Designing a nanobody against a hemerythrin HHE domain

A mostly helical surface that mixes small residues, hydrophobic side chains and carboxylates poses a chemical problem: a binder must cover the nonpolar parts closely without burying a charge that has no partner. Here that surface belongs to a hemerythrin HHE cation binding domain-containing protein from Actinomycetes. Nothing below is measured, since structures and binding effects alike are computed predictions.

Target sequence: MDSPGRLAAFGTQLTEVHNWLRTELSRVRSGIGARDLRAHCLTFCAAVTRHHTGEDTGAFVTLARHYPQLRPVLAELTRDHEQIAELLRALADAPIPDVVDGVAALLESHFYYEEKKIIDALNSLDVPEWRESPPDFLKRAD

Starting nanobody: DVQLQASGGGSVQAGGSLRLSCVASQNISNFAAMGWYRQVPGSQRERVALIIASMANYAGSVEGRFTISRDNAKNSIYLQMNNLKPEDSAVYYCRAITSTSYWGQGTQVTVSS

Here is the predicted structure of the unmutated complex.
Amino acid sequence: MDSPGRLAAFGTQLTEVHNWLRTELSRVRSGIGARDLRAHCLTFCAAVTRHHTGEDTGAFVTLARHYPQLRPVLAELTRDHEQIAELLRALADAPIPDVVDGVAALLESHFYYEEKKIIDALNSLDVPEWRESPPDFLKRAD
Amino acid sequence: DVQLQASGGGSVQAGGSLRLSCVASQNISNFAAMGWYRQVPGSQRERVALIIASMANYAGSVEGRFTISRDNAKNSIYLQMNNLKPEDSAVYYCRAITSTSYWGQGTQVTVSS
Repeated sequence: MDSPGRLAAFGTQLTEVHNWLRTELSRVRSGIGARDLRAHCLTFCAAVTRHHTGEDTGAFVTLARHYPQLRPVLAELTRDHEQIAELLRALADAPIPDVVDGVAALLESHFYYEEKKIIDALNSLDVPEWRESPPDFLKRAD
Repeated sequence: DVQLQASGGGSVQAGGSLRLSCVASQNISNFAAMGWYRQVPGSQRERVALIIASMANYAGSVEGRFTISRDNAKNSIYLQMNNLKPEDSAVYYCRAITSTSYWGQGTQVTVSS
């Protein structure tokens, strides 16, 4: 059962997690005006926070060690995560349509930039420990 | 309850500038967002600019021409409006967003050709 290439590369897995987060964000946006919007916003905020914490403490540390030339990009992404954490707090405090829409625009810009900058490097990594026990940045909040 | 006082409206020729001010009756540092909306008669209010935490969001029609800013020490936000066009004519409203929304009284901006 140990066929080469049957497990998705880490950059592909990251993209799948980002696509799942995009879907959750779409659910939050379609619920604007709905009774459960606050609960959807809180669940979404927790999922994004868990994902970015996993990136900052795990994925980015490993990438910086293997690809020193990425260190400036990784620093930019970490600063984005700090700004996103502020936006997520605002969303949790005031889950109303204009705040949801503003946060959504900034988050999508971040996902796009991160994918452009690090997917290829993640796909080149061979970290057996991540295949055996996926770190948080590769997990969906099921 | 939050009271908001907007000011700085007026009449100006196209290409001119105006600066709107909005003073809140409470400390604004803990508000989720604050911003400016505008309304022409017969239309709904539309978002012009909104500060969420430390990030500004602009309507596409004003991006590059308008700048929103916040001064927490004065419990105020401002809207610097440059290169004004006749289609910017509207009543401008300040909004504060906490767990609910508060609106200021409007201030009229009139831009003549």

Numbering runs sequentially along each chain, without an antibody scheme. In the starting model, the binder's framework residue Tyr37 hydrogen-bonds to target Asp98, Leu50 of CDR2 rests against it, and Arg95 of CDR3 forms a salt bridge with it. Elsewhere in CDR2, Ile52 meets target Leu87, Val99 and Gly102, Ala53 meets Glu86, and Met55 covers Gln83, Leu87 and Leu106. Ala32 of CDR1 lies against target Ala90, and Ile97 of CDR3 against Ile96 and Val99. Each trial makes substitutions in the binder and is compared with the template, the best design so far.

The first trial is Leu50Ile/Asn57Gly, both in CDR2, and the prediction is that it greatly weakens binding. In the template, Leu50 rests on target Asp98 and Asn57 grazes Gly102, but the variant has no reliable docked arrangement. Isoleucine branches closer to the backbone than leucine, and glycine adds flexibility. Either could be responsible, and neither is kept.

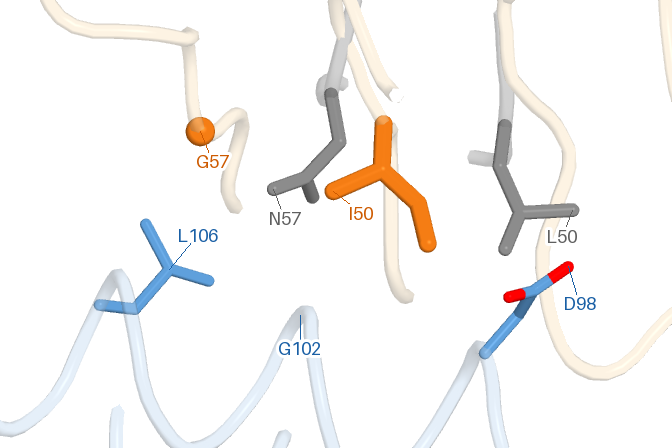
Leu50Ile/Asn57Gly near Asp98, Gly102 and Leu106, with old side chains gray, new ones orange and target residues blue. Only one of the repeated predictions is pictured each time, with dashes for its possible hydrogen bonds; a bond that most other predictions lack is treated as absent in the text.

In trial 2, the Asn57Leu variant seems, by prediction, to bind about as strongly as the template. Leucine turns the glancing contact with target Gly102 into real packing, and framework Arg47 comes to rest on target Asp98. Glycine leaves the helix surface open to a nonpolar partner, but these new contacts bring no clear gain, so Asn57 stays.

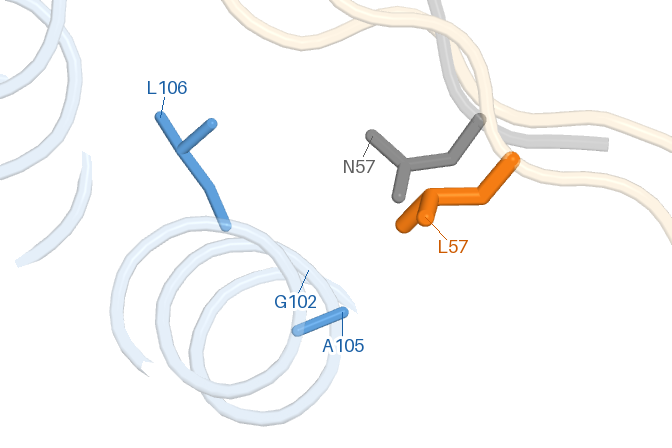
Asn57Leu beside target Gly102, Ala105 and Leu106.

With Ser29Thr/Asn30Ser applied in trial 3, predicted binding is maintained. Neither CDR1 position holds a steady contact with the target before or after, which probably explains why exchanging small polar residues matters so little. The template is unchanged.

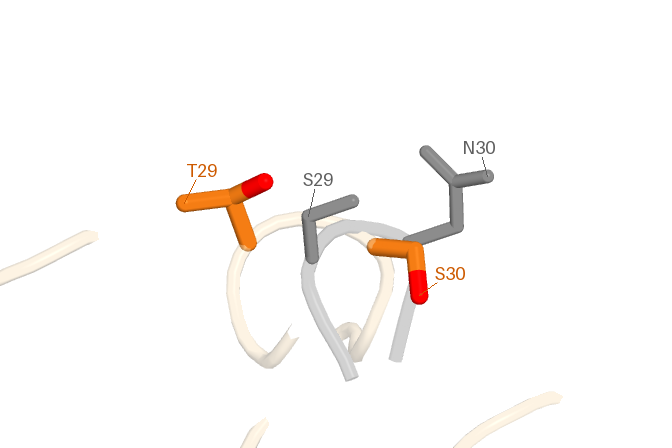
Ser29Thr/Asn30Ser, with no target residue close enough to be drawn.

Trial 4 brings Ile97Trp/Ser99Arg into CDR3, and the expectation is that it sharply weakens binding. Ile97 had been packed against target Ile96 and Val99, with Ser99 just reaching Asp93. Arginine might in principle pair with that aspartate, yet no dependable complex emerges. Both replacements are much larger, so crowding is plausible, and the pair is dropped.

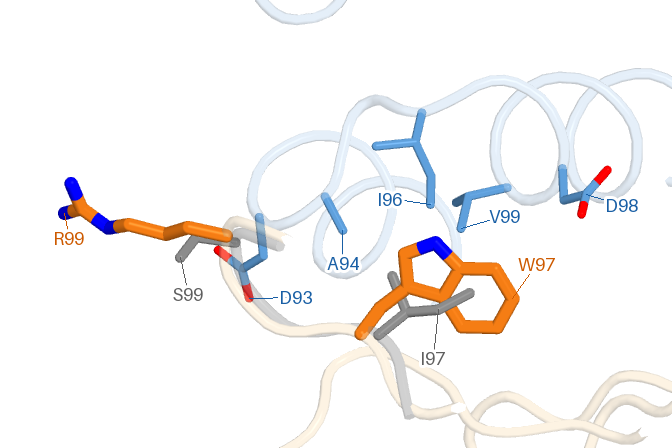
Ile97Trp/Ser99Arg laid onto the template's pose, near target Asp93, Ala94, Ile96, Asp98 and Val99.

The Ser101Val variant of trial 5 appears in the model to bind far less strongly than the template. Ser101, in CDR3, only brushes target Ile96, so a hydrophobic replacement looks reasonable, but the variant cannot be placed on the target with confidence. So faint a contact does not explain the loss. Serine is retained.

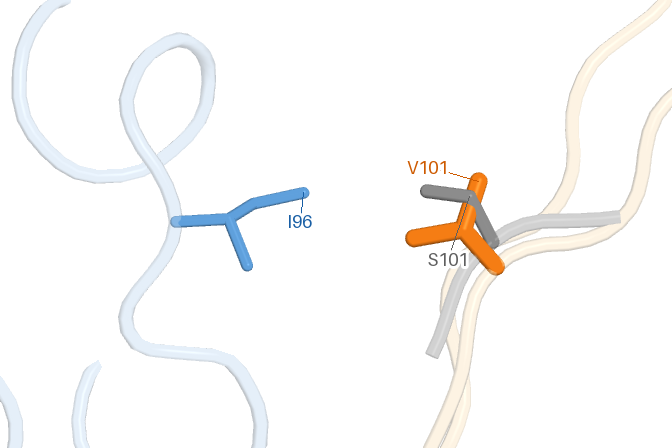
Ser101Val laid onto the template's pose, beside target Ile96.

With Ile97Asn/Ser101Arg applied in trial 6, expected binding is greatly reduced. No trustworthy pose remains. Asparagine offers a polar amide where isoleucine met the hydrocarbon of target Ile96 and Val99, and arginine brings a long, charged side chain to where serine skimmed Ile96. Both look ill suited to this nonpolar patch, and both are discarded.

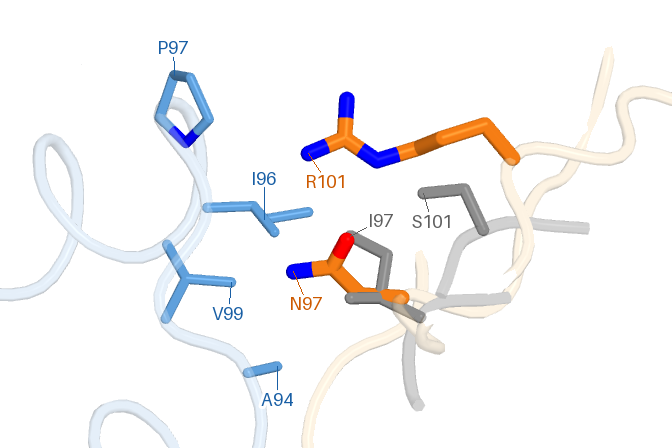
Ile97Asn/Ser101Arg laid onto the template's pose, near target Ala94, Ile96, Pro97 and Val99.

For trial 7, Ile97Glu/Thr98Tyr in CDR3, the forecast is much weaker binding. The docking again becomes uncertain. Glutamate would put a negative charge against target Ile96 and Val99, on an already acidic face, while tyrosine needs far more room than Thr98, which lightly touches Asp93 and Ala94. The effects cannot be separated, and the template stands.

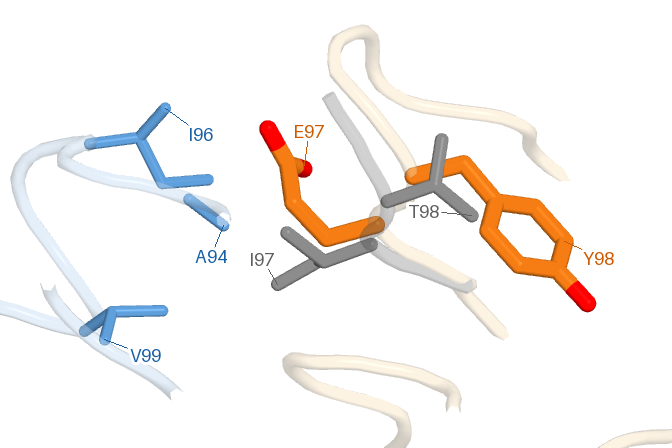
Ile97Glu/Thr98Tyr laid onto the template's pose, near target Ala94, Ile96 and Val99.

In trial 8, the Ala32Asp variant is modelled as binding about as strongly as the template. This CDR1 position extends its contact from target Ala90 to Asp93 and Ala94, but its new carboxylate sits close to that of Asp93. Repulsion may cancel whatever the wider contact offers. Alanine stays.

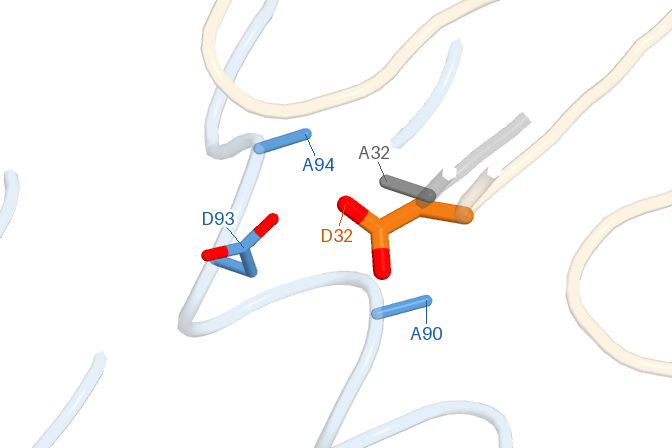
Ala32Asp against target Ala90, Asp93 and Ala94.

With Ser101Ile applied in trial 9, computed binding falls steeply. The light touch on target Ile96 gives way to a complex with no settled geometry, as it does with valine. Both residues are hydrophobic and branch next to the backbone, so perhaps the loop needs serine's small size or hydroxyl to hold its shape. Ser101 remains.

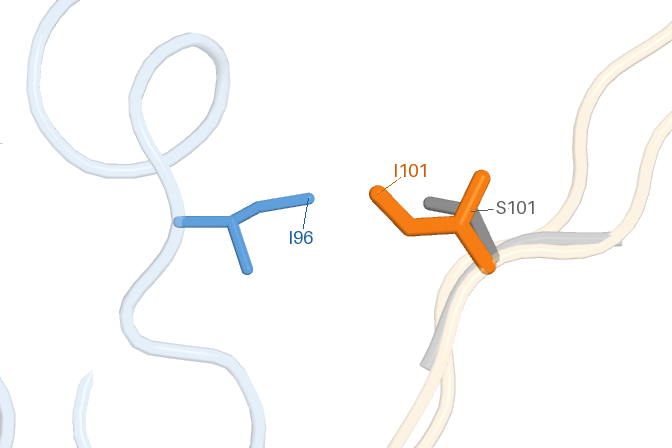
Ser101Ile laid onto the template's pose, beside target Ile96.

Trial 10 is Leu50Lys/Thr98Ile, and the prediction is that it severely weakens binding. Lysine in place of the leucine on target Asp98 might seem to promise a salt bridge, but no credible pose results. That aspartate already has Tyr37 and Arg95 as partners, and another charge may fit poorly among them. Isoleucine also removes a hydroxyl near target Asp93 and Ala94, so the cause is open. Neither is carried forward.

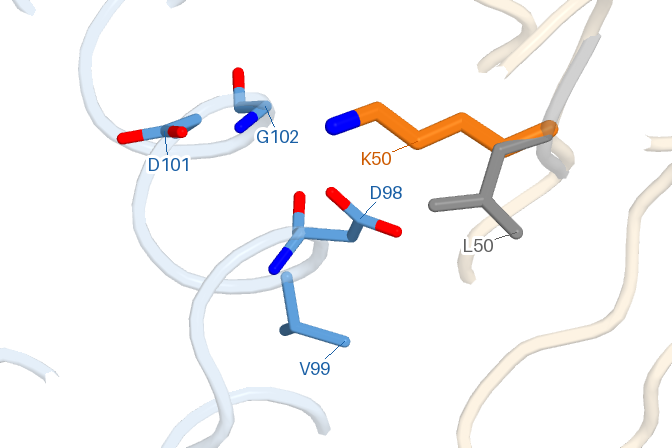
Leu50Lys laid onto the template's pose, near target Asp98, Val99, Asp101 and Gly102.

The Asn57Ala/Arg95Phe variant of trial 11 is expected to bind much less strongly than the template. It has no convincing placement on the target. Phenylalanine cannot replace the salt bridge from Arg95 to target Asp98, which seems a greater sacrifice than the marginal contact of Asn57 with Gly102, although this pair cannot prove it. The template keeps both original residues.

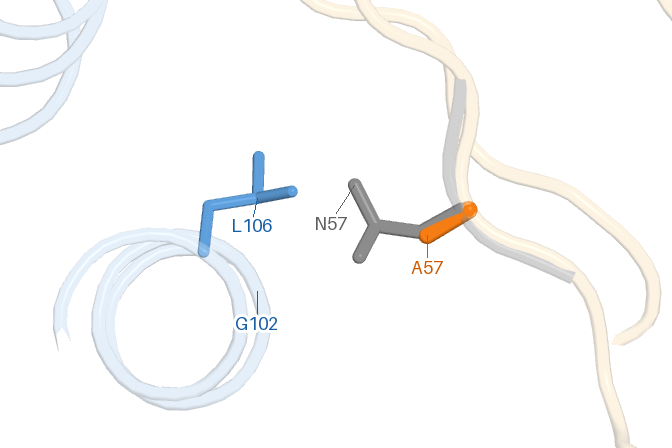
Asn57Ala laid onto the template's pose, near target Gly102 and Leu106.

With Ala32Pro/Thr98Ser applied in trial 12, predicted binding is enhanced. Where alanine met only target Ala90, proline also lies against Asp93 and Ala94. It thus reaches the same surface as aspartate without the charge, and its ring may steady CDR1. Ser98 keeps threonine's light contact with Asp93 and Ala94. The visible change is at position 32, but the credit belongs to the pair, and this variant becomes the template.

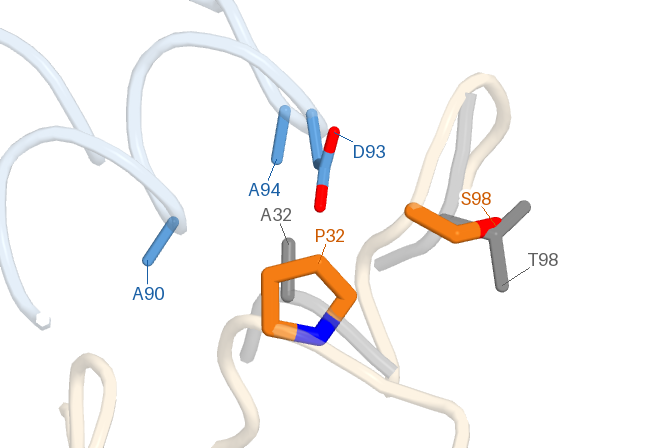
Ala32Pro/Thr98Ser beside target Ala90, Asp93 and Ala94.

Trial 13 makes Leu50Thr in the new template, and the calculation is that it greatly weakens binding. The leucine that leaned on target Asp98 becomes a shorter, polar residue, and the pose is no longer well defined. This lone substitution shows that the position is sensitive. Since the isoleucine and lysine variants also fare badly, leucine's particular shape may be what fits, and it is kept.

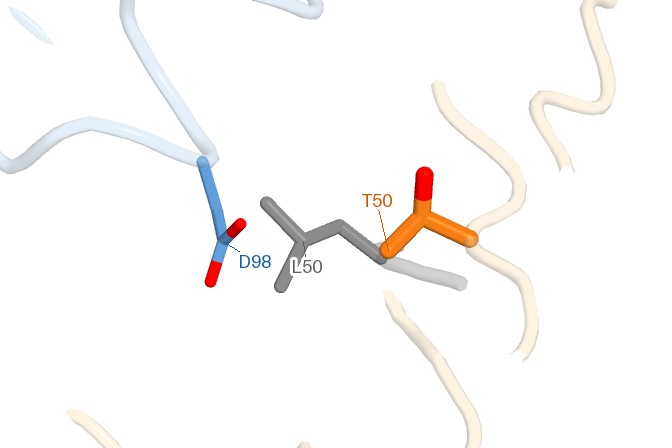
Leu50Thr beside target Asp98.

In trial 14, the Pro32Ile variant seems, as modelled, to bind far less strongly than the template. Isoleucine meets target Ala90, Asp93 and Ala94 just as proline does, so the contacts do not explain the drop. Its branched bulk may sit less comfortably here than alanine, aspartate or proline. Pro32 stays.

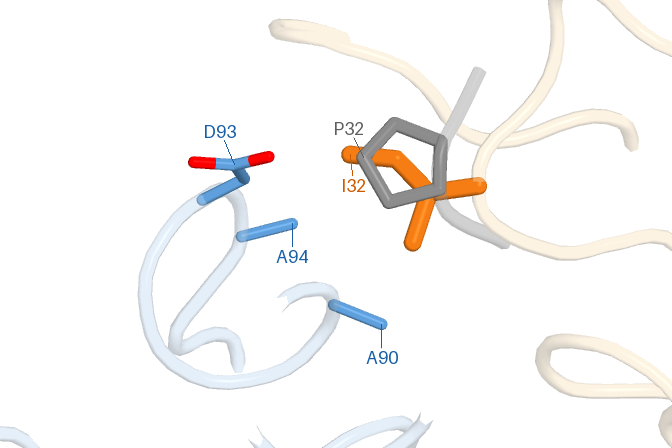
Pro32Ile against target Ala90, Asp93 and Ala94.

With Asn57Phe applied in trial 15, computed binding is strengthened. In this template Asn57 rests on target Gly102, whereas phenylalanine spans Leu87, Gly102 and Ala105. A flat ring plausibly suits the shallow surface left by glycine and alanine, reaching further than leucine does in trial 2. Framework Arg47 also gains salt bridges to target Asp98 and Asp101, while binder Ile52 loses a contact with Val103 and Ile97 loses Val99. The benefit may therefore come partly from this wider adjustment. Phe57 joins the template.

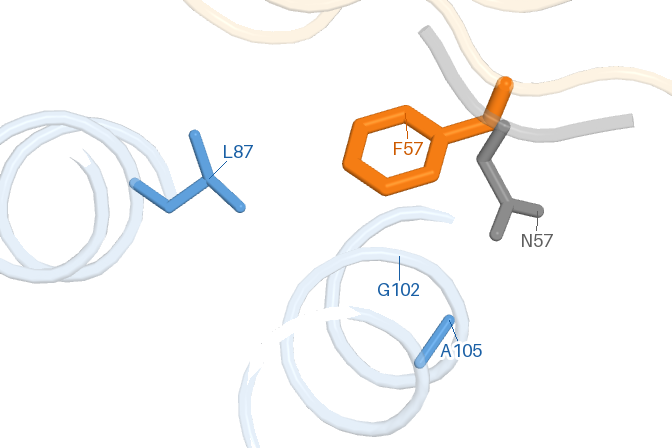
Asn57Phe against target Leu87, Gly102 and Ala105.

Trial 16 is Ala53Met/Phe57Leu, both in CDR2, and the expectation is that it weakens binding substantially. Methionine keeps alanine's contact with target Glu86 and adds Ala90, but leucine holds only Gly102, giving up Leu87 and Ala105. Binder Pro32 also loses touch with target Asp93. Losing the ring probably costs something, though methionine may also crowd the neighboring CDR1. Neither substitution is adopted.

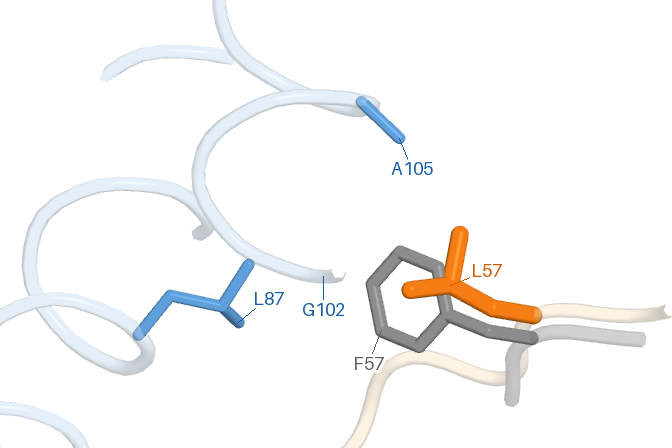
Phe57Leu near target Leu87, Gly102 and Ala105.

The best design overall is the one from trial 15, carrying Ala32Pro/Asn57Phe/Thr98Ser. It is predicted to bind far better than the starting nanobody, with a confidently modelled interface.

Final sequence: DVQLQASGGGSVQAGGSLRLSCVASQNISNFPAMGWYRQVPGSQRERVALIIASMAFYAGSVEGRFTISRDNAKNSIYLQMNNLKPEDSAVYYCRAISSTSYWGQGTQVTVSS

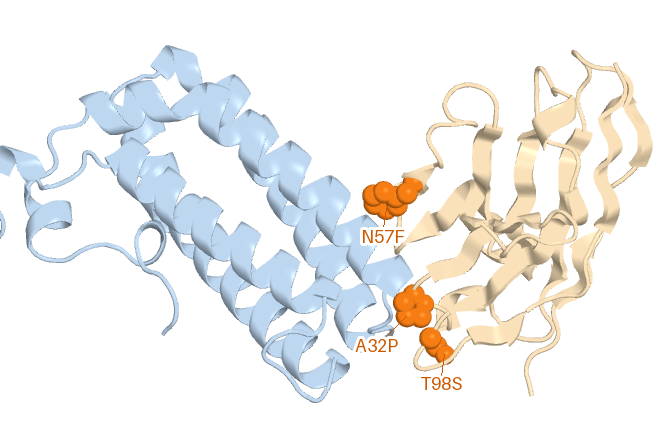
The whole final complex, with the target pale blue, the binder pale orange and the side chains that differ from the start as orange spheres.

The predictions favor a binder that surrounds target Asp98 with complementary partners: a hydrogen bond from Tyr37, leucine packing from position 50, and positive charge from Arg95 and Arg47, the latter also pairing with Asp101. Along the helices they favor an aromatic ring at binder position 57 over target Leu87, Gly102 and Ala105, and a compact proline at 32 against Ala90, Asp93 and Ala94. The best model also keeps Ile52 on target Val99 and Gly102, Met55 on Gln83, Leu87 and Leu106, and Ile97 on Ile96, with Ala53 touching Glu86 and Ser54 hydrogen-bonding to it. Of these, positions 52, 54 and 55 are untested.

The clearest things to avoid are threonine at binder position 50, isoleucine at 32, and valine or isoleucine in place of Ser101. Paired substitutions also caution against removing Arg95, putting bulky or polar residues at 97, or enlarging the small residues at 53, 98 and 99. An acid next to target Asp93 earns nothing. On this surface, the predictions favor broad nonpolar coverage where there is room, with the partners of Asp98 left in place.